# Side-chain changes in a nanobody directed at FlgN

The target is the flagellar biosynthesis protein FlgN from Gammaproteobacteria.

Target sequence: MTALAAEQLIAQQLHNLQQLEELLSVEKEVLQKQSPQALTAVTEQKEALLKDIQQLDEQNAQNIILKNEVKSGIHQQEIAEIEAILLRCKDKNQVNGQIIQQSSLAAERMKNSLLENHNRSSMTYNSKGKKSGGLSSLGIKA

Starting nanobody, numbered sequentially along the chain: QVQLVETGGGLVQPGGSLRLSCTASGFDFSRSIMTWYRQAPGKQRELVAVIVPGEGATNYTDSVRGRFTISRDNTKNMVYLQMNSLKPEDTAVYYCNVLNRNSWGQGTQVTVSS

A model of the two together, with the target as the first chain:
Amino acid sequence: MTALAAEQLIAQQLHNLQQLEELLSVEKEVLQKQSPQALTAVTEQKEALLKDIQQLDEQNAQNIILKNEVKSGIHQQEIAEIEAILLRCKDKNQVNGQIIQQSSLAAERMKNSLLENHNRSSMTYNSKGKKSGGLSSLGIKA
Amino acid sequence: QVQLVETGGGLVQPGGSLRLSCTASGFDFSRSIMTWYRQAPGKQRELVAVIVPGEGATNYTDSVRGRFTISRDNTKNMVYLQMNSLKPEDTAVYYCNVLNRNSWGQGTQVTVSS
């Protein structure tokens, strides 16, 4: 099967966002403990997960069956859940960004690396190079 | 080829304890973020716990915080889930995985029933 059914695509995006929310929670703890090995693992996985979320959103935007089902309200509960998680992820990501910016000068090299990765891992870029705060395939603007 | 084998499930009374084990192979375990998920009948699979590599930050879903403890042993390539004060709502098939991986093993059944 070269494409997933619309229900499976929504479930996959929900799953990805649940993973992202948990990762952001552990990122906060790792930032406060300043564990270099754990920060490297969290940064790499955050970047990969955000890429997967973006790629799935781009794929979903081209799925006419999913587009029609979203317009008809078939997936309202799942989409509302996705929107709620996305908003919590945005809040957690903002808090983590503030922790990175407030780090001491003694950690400046690590701070600059984390800020650069944080900015690249923002959910604001899409395939068109435009910044987006949401999931356009599901009609979510965050 | 990633292989993850879950063991340690069983039938237990409310208030009881179980320790789940996960044997991992086929990837760089010591650098991986490991997870436990569970799936109750008729429900979606949900994340239960996560542990990062190194000196291991952990996090838990709210319903298990304070009762469950995730840990890892990098020398044996194993992840554990110590489950205390078990409740009927903890009844599920439990799965371990690498974060952001979407292939699942058979899991291990945990049943909490009087």

All structures and binding outcomes described here are computational predictions, not measurements.

## Ile33Gly + Pro53Val

Ile33Gly + Pro53Val ranks far worse than the starting nanobody, which remains the parent sequence. In the parent, Ile33 of CDR1 rests against target Ala41, Val42 and Gln45, and Pro53 of CDR2 also meets Ala41. The variant cannot be placed reliably on FlgN. Glycine removes a hydrophobic side chain and valine relaxes proline's backbone constraint, so either could be responsible.

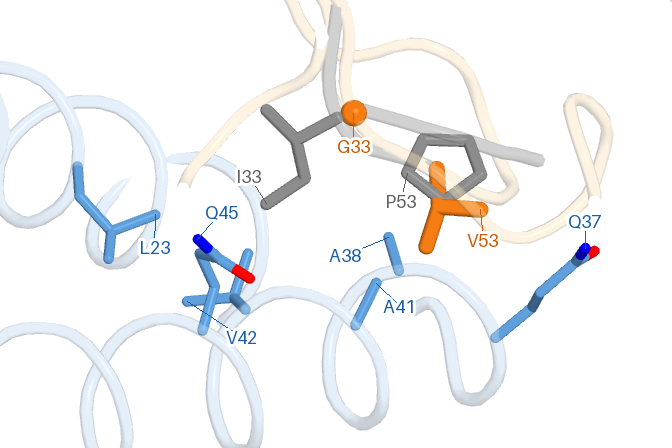
Ile33Gly + Pro53Val overlaid on the parent pose near target Ala41, Val42 and Gln45, with old side chains gray, new ones orange and target residues blue. Only one of the repeated predictions is pictured each time, with dashes for its possible hydrogen bonds; the text goes by what most predictions agree on, which may be fewer bonds.

## Asn102Gln

Asn102Gln, in CDR3, ranks about level with the parent sequence and is not adopted. Asn102 forms a hydrogen bond to target His15, whereas the longer glutamine only grazes target Gln12, His15, Asn16 and Gln19. That bond therefore seems to contribute little.

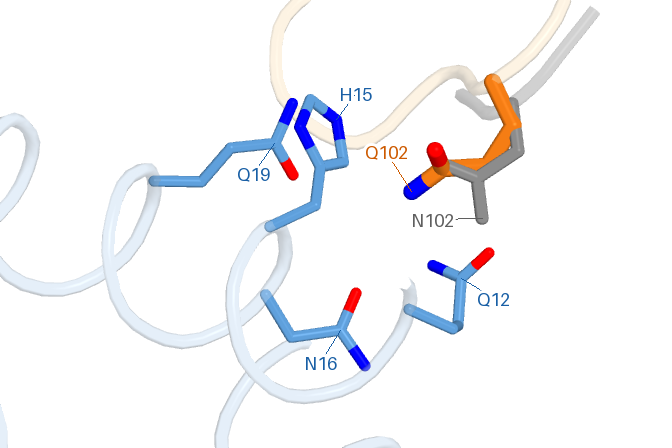
Asn102Gln beside target Gln12, His15, Asn16 and Gln19.

## Gly54Arg + Asn100Thr

With Gly54Arg + Asn100Thr, the nanobody is far less likely to bind, by the model, and both changes are dropped. Gly54 of CDR2 only skims target Gln37. Asn100 of CDR3 lies against target Leu49 and hydrogen-bonds to Asp52 and, through its own backbone, to Gln19. No dependable complex emerges for the variant. Threonine may fail to reach target Asp52, or arginine may disturb the CDR2 loop.

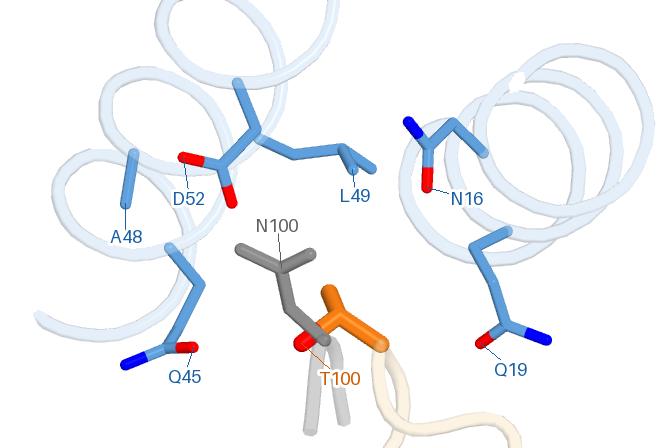
Asn100Thr with target Gln19, Gln45, Leu49 and Asp52.

## Ile33Phe + Leu99Gln + Asn102Asp

Ile33Phe + Leu99Gln + Asn102Asp underperforms severely in silico, leaving the parent sequence in place. Leu99 of CDR3 nestles among target Gln19, Leu23 and Gln45, the last of which also touches binder Ile33. The changes add bulk and polarity to this packed region and a charge to the partner of target His15. The variant's placement is uncertain, and their separate effects are unknown.

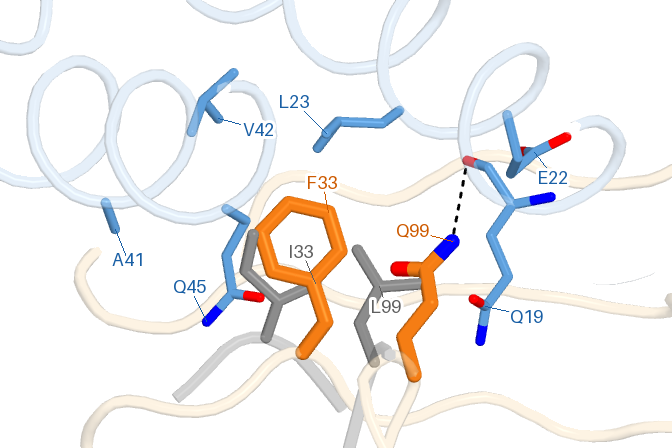
Ile33Phe + Leu99Gln among target Gln19, Leu23, Ala41, Val42 and Gln45.

## Gly54Arg + Asn100Gly + Asn102Asp

Gly54Arg + Asn100Gly + Asn102Asp is expected to hurt greatly and is set aside. Glycine at binder position 100 removes the side chain that meets target Leu49 and Asp52, and no trustworthy arrangement is found. That loss is a plausible cause, but so are the new charges at positions that faced target Gln37 and His15.

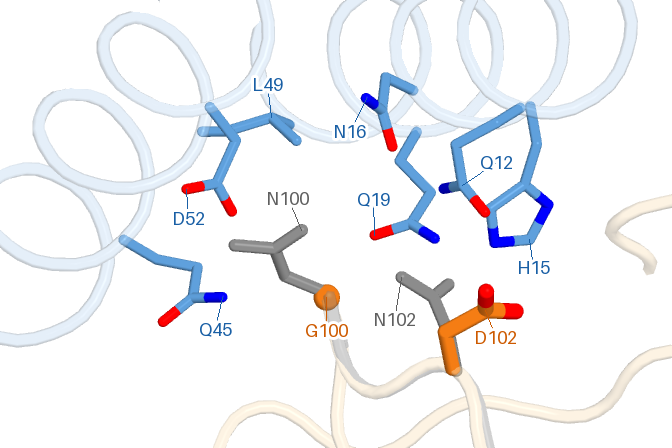
Asn100Gly + Asn102Asp overlaid on the parent pose near target His15, Gln19, Leu49 and Asp52.

## Ile33Phe + Gly54Arg + Thr58Ser

The design carrying Ile33Phe + Gly54Arg + Thr58Ser ranks far worse, so the parent sequence stands. Thr58 of CDR2 makes only glancing contact with target Val26 and Glu29, and serine is a mild replacement. A phenyl ring crowding target Ala41 and Val42, or arginine replacing a loop glycine, seems a likelier cause, although the complex is too uncertain to tell.

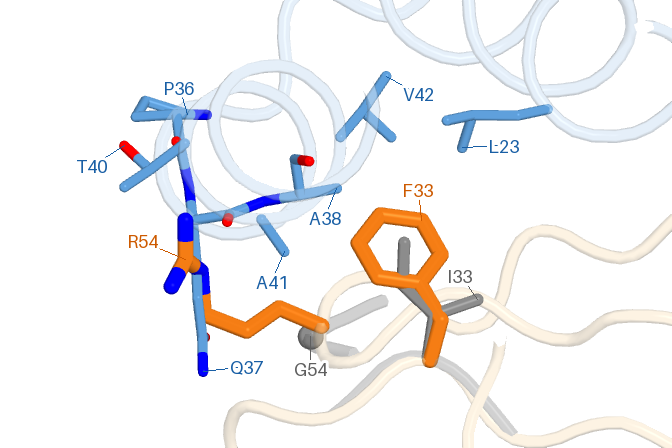
Ile33Phe + Gly54Arg overlaid on the parent pose near target Gln37, Ala38, Ala41 and Val42.

## Val50Phe + Thr58Lys

By the model, Val50Phe + Thr58Lys makes binding much less likely, and neither change is kept. Val50 of CDR2 sits against target Val26, where a rigid aromatic ring may not fit. Lysine at binder position 58 could in principle pair with target Glu29, but the variant has no well-defined pose to support that idea.

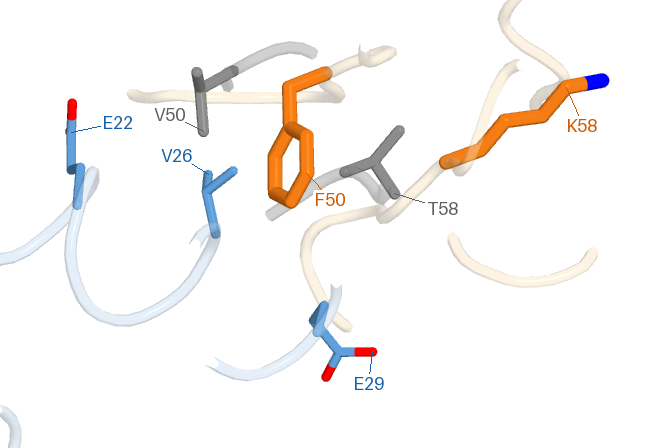
Val50Phe + Thr58Lys facing target Glu22, Val26 and Glu29.

## Gly54Ala

Gly54Ala ranks worse than the parent sequence and is discarded. Although Gly54 hardly reaches target Gln37, adding a methyl group is enough to leave the binding mode in doubt. The contacts do not explain this. The loop may need a backbone conformation that glycine adopts more easily than other residues.

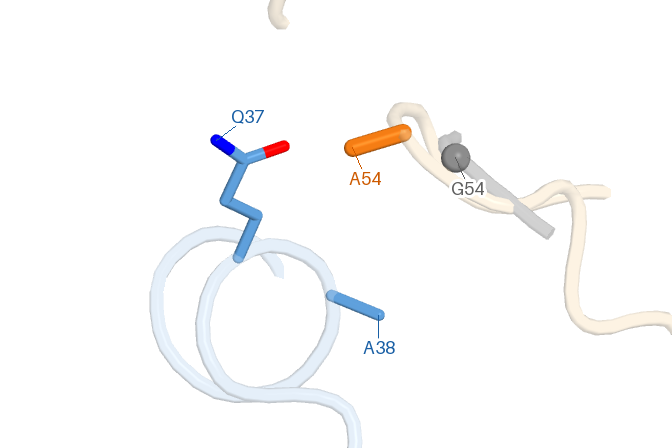
Gly54Ala next to target Gln37 and Ala38.

## Leu99Ile

Leu99Ile outperforms the parent sequence in silico and is carried forward. Isoleucine keeps leucine's packing against target Gln19, Leu23 and Gln45, although the hydrogen bond from its backbone to Gln45 is no longer seen. No new partner accounts for the gain. Branching nearer the backbone may steady CDR3 while preserving a hydrophobic side chain of the same size.

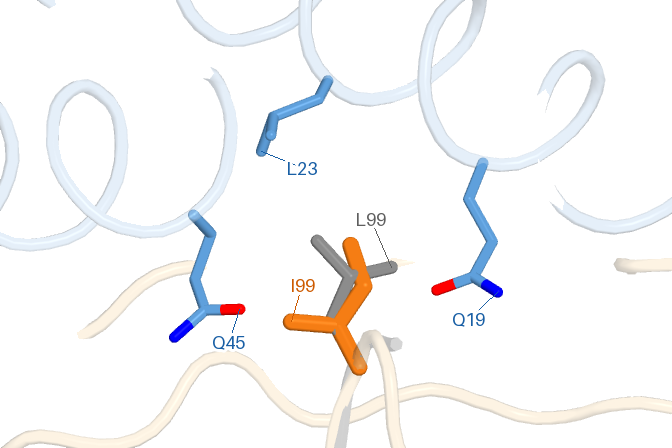
Leu99Ile among target Gln19, Leu23 and Gln45.

## Gly54Val

Added to the parent sequence that now carries Ile99, Gly54Val is expected to hurt severely and is not retained. Valine makes fuller contact with target Gln37, but binder Ile33 loses its packing against target Ala41. Together with the alanine result, this suggests that a side chain at position 54 shifts how the loops sit, at a cost the local contact cannot repay.

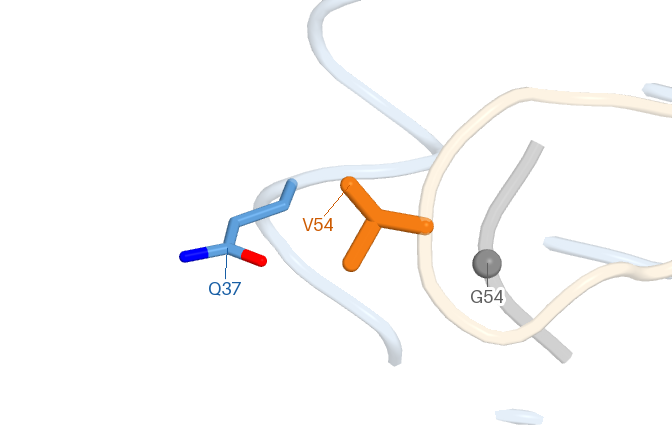
Gly54Val beside target Gln37.

## Val50Lys + Pro53Tyr

Val50Lys + Pro53Tyr underperforms by a wide margin in silico, and the parent sequence is unchanged. In that parent, Val50 lightly touches target Glu22 and Val26, while Pro53 rests on target Ala41. The variant finds no convincing position. Partly burying lysine may cost more than any attraction to Glu22 returns, and tyrosine may be too large to replace proline.

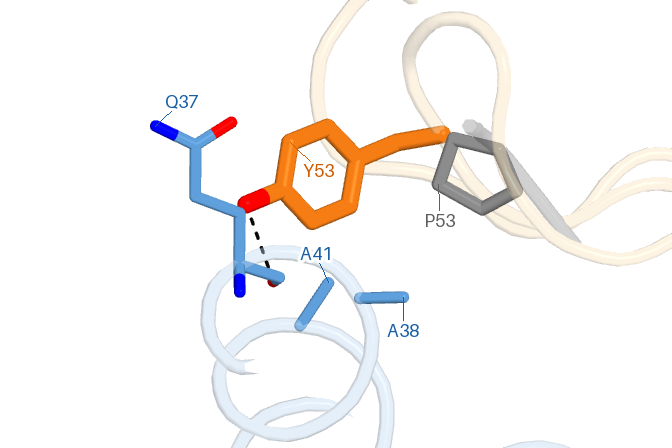
Pro53Tyr near target Gln37, Ala38 and Ala41.

## Pro53Phe + Asn59Leu + Ile99Ala

Pro53Phe + Asn59Leu + Ile99Ala ranks far worse and goes no further. Asn59 of CDR2 touches target Ser25 and hydrogen-bonds to Glu22, a bond that leucine's side chain cannot make. Alanine removes most of the bulk facing target Leu23, and phenylalanine adds a large ring opposite target Ala41. Any of these could matter, and the modelled complex is too unreliable to distinguish them.

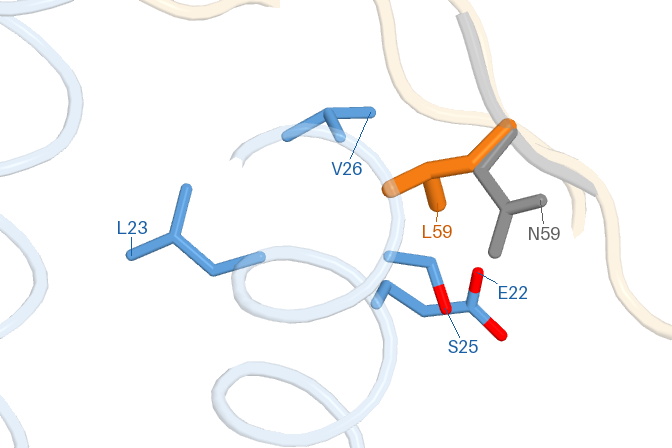
Asn59Leu overlaid on the parent pose near target Glu22, Ser25 and Val26.

## Ala57Ile + Asn59Asp

With Ala57Ile + Asn59Asp, the nanobody is more likely to bind, by the model, and becomes the parent sequence. Ala57 of CDR2 reaches only target Glu29, whereas isoleucine extends to Val30 and Lys33 as well. Binder Asp59 touches target Glu22 but trades the hydrogen bond for a close approach of negative charges. Elsewhere, binder Asn100 gains a hydrogen bond to the backbone of target Gln45. The broader nonpolar contact of Ile57 probably outweighs the repulsion, although neither change is tested alone.

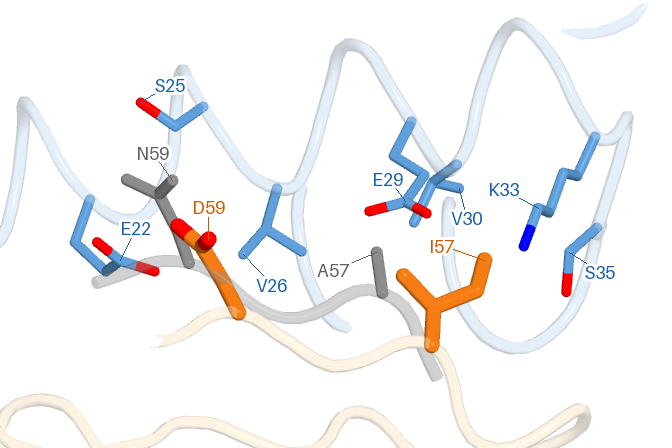
Ala57Ile + Asn59Asp with target Glu22, Glu29, Val30 and Lys33.

## Gly54Val + Asn100Gly

Gly54Val + Asn100Gly ranks worse than the new parent sequence and is dropped. Val54 again leans on target Gln37. Gly100 keeps its backbone hydrogen bond to target Gln19 but gives up asparagine's bonding to Gln45 and contact with Leu49.

Target His15 gains a hydrogen bond from the backbone of binder Arg101 and packing from Asn102. However, binder Ile33, Tyr37 and Asp59 lose their packing against target Ala41, His15 and Glu22, respectively. The interface appears to shift as a whole, and either change could drive this.

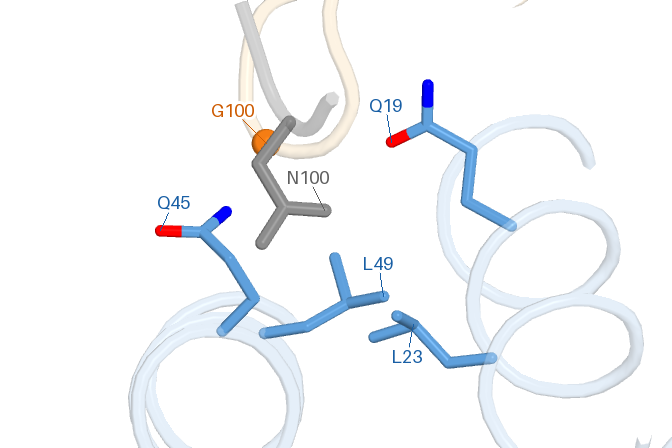
Asn100Gly near target Gln19, Leu23, Gln45 and Leu49.

## Val50Ile + Asp59Asn + Arg101Gly

Val50Ile + Asp59Asn + Arg101Gly is expected to help, and all three changes enter the parent sequence. Where Val50 meets only target Glu22, isoleucine also reaches the hydrophobic Leu23 and Val26. Returning to Asn59 removes the opposing negative charge and restores the hydrogen bond to target Glu22. Arg101 of CDR3 only brushes target Gln19, and glycine makes no lasting contact.

In the binder framework, Tyr37 and Leu47 now press against target Gln19, and Gln44 against target Ala11, while Asn100 of CDR3 loses its hydrogen bonding to target Gln45. Fuller packing and relief of repulsion are plausible reasons for the gain, but no single change can be credited.

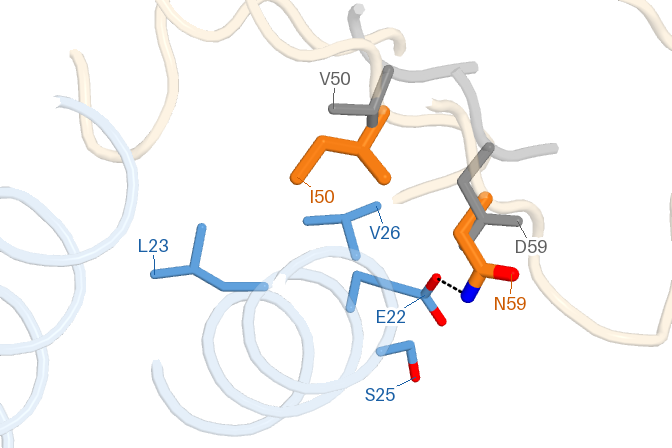
Val50Ile + Asp59Asn facing target Glu22, Leu23, Ser25 and Val26.

## Val52Phe + Gly101Glu

Val52Phe + Gly101Glu greatly underperforms the parent sequence in silico and is not adopted. Val52 of CDR2 fits between target Val26 and Ala38, a space that may be too small for phenylalanine. Glutamate adds charge and restricts the backbone at a binder position with no stable partner. The variant's orientation is unresolved, so both explanations remain open.

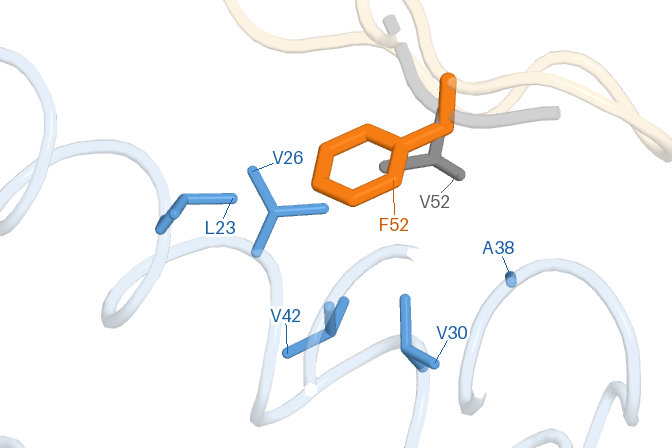
Val52Phe among target Leu23, Val26, Val30, Ala38 and Val42.

## The resulting design

The best design is Val50Ile + Ala57Ile + Leu99Ile + Arg101Gly, with position 59 back at its original asparagine. It ranks far better than the starting nanobody, and its interface with the FlgN helices is predicted with confidence.

Final sequence: QVQLVETGGGLVQPGGSLRLSCTASGFDFSRSIMTWYRQAPGKQRELVAIIVPGEGITNYTDSVRGRFTISRDNTKNMVYLQMNSLKPEDTAVYYCNVINGNSWGQGTQVTVSS

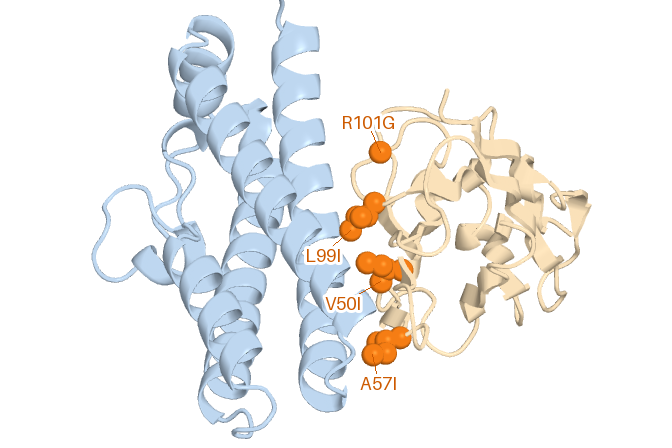
The whole final complex, with the target pale blue, the binder pale orange and side chains that differ from the start as orange spheres.

## What FlgN wants from a binder

The predictions favor medium-sized, branched hydrophobic side chains at the center of the interface. Binder Ile50 covers target Glu22, Leu23 and Val26, while binder Ile57 spans target Val26, Glu29, Val30 and Lys33. Binder Ile33, Val52 and Pro53 together meet target Ala38, Ala41, Val42 and Gln45. Binder Ile99, against target Gln19, Leu23 and Gln45, is the only gain shown in isolation.

Around this core, the predictions favor neutral hydrogen-bonding groups. Binder Asn59 pairs with target Glu22, and binder Asn100 with target Asp52 and Gln19 while resting on Leu49. Framework Tyr37 bonds to target Gln19, and the backbone of binder Ser30 to target Gln37, with framework Gln44 and Leu47 adding packing. Binder position 101 can do without a side chain, and position 102 accepts asparagine or glutamine.

The clearest thing to avoid is replacing binder Gly54, even when doing so adds a contact. The predictions also disfavor designs with aromatic rings at binder positions 33, 50, 52 or 53, lysine at 50, glycine at 33, a small or polar residue at 99, or the loss of Asn100, although these warnings rest on changes made in combination.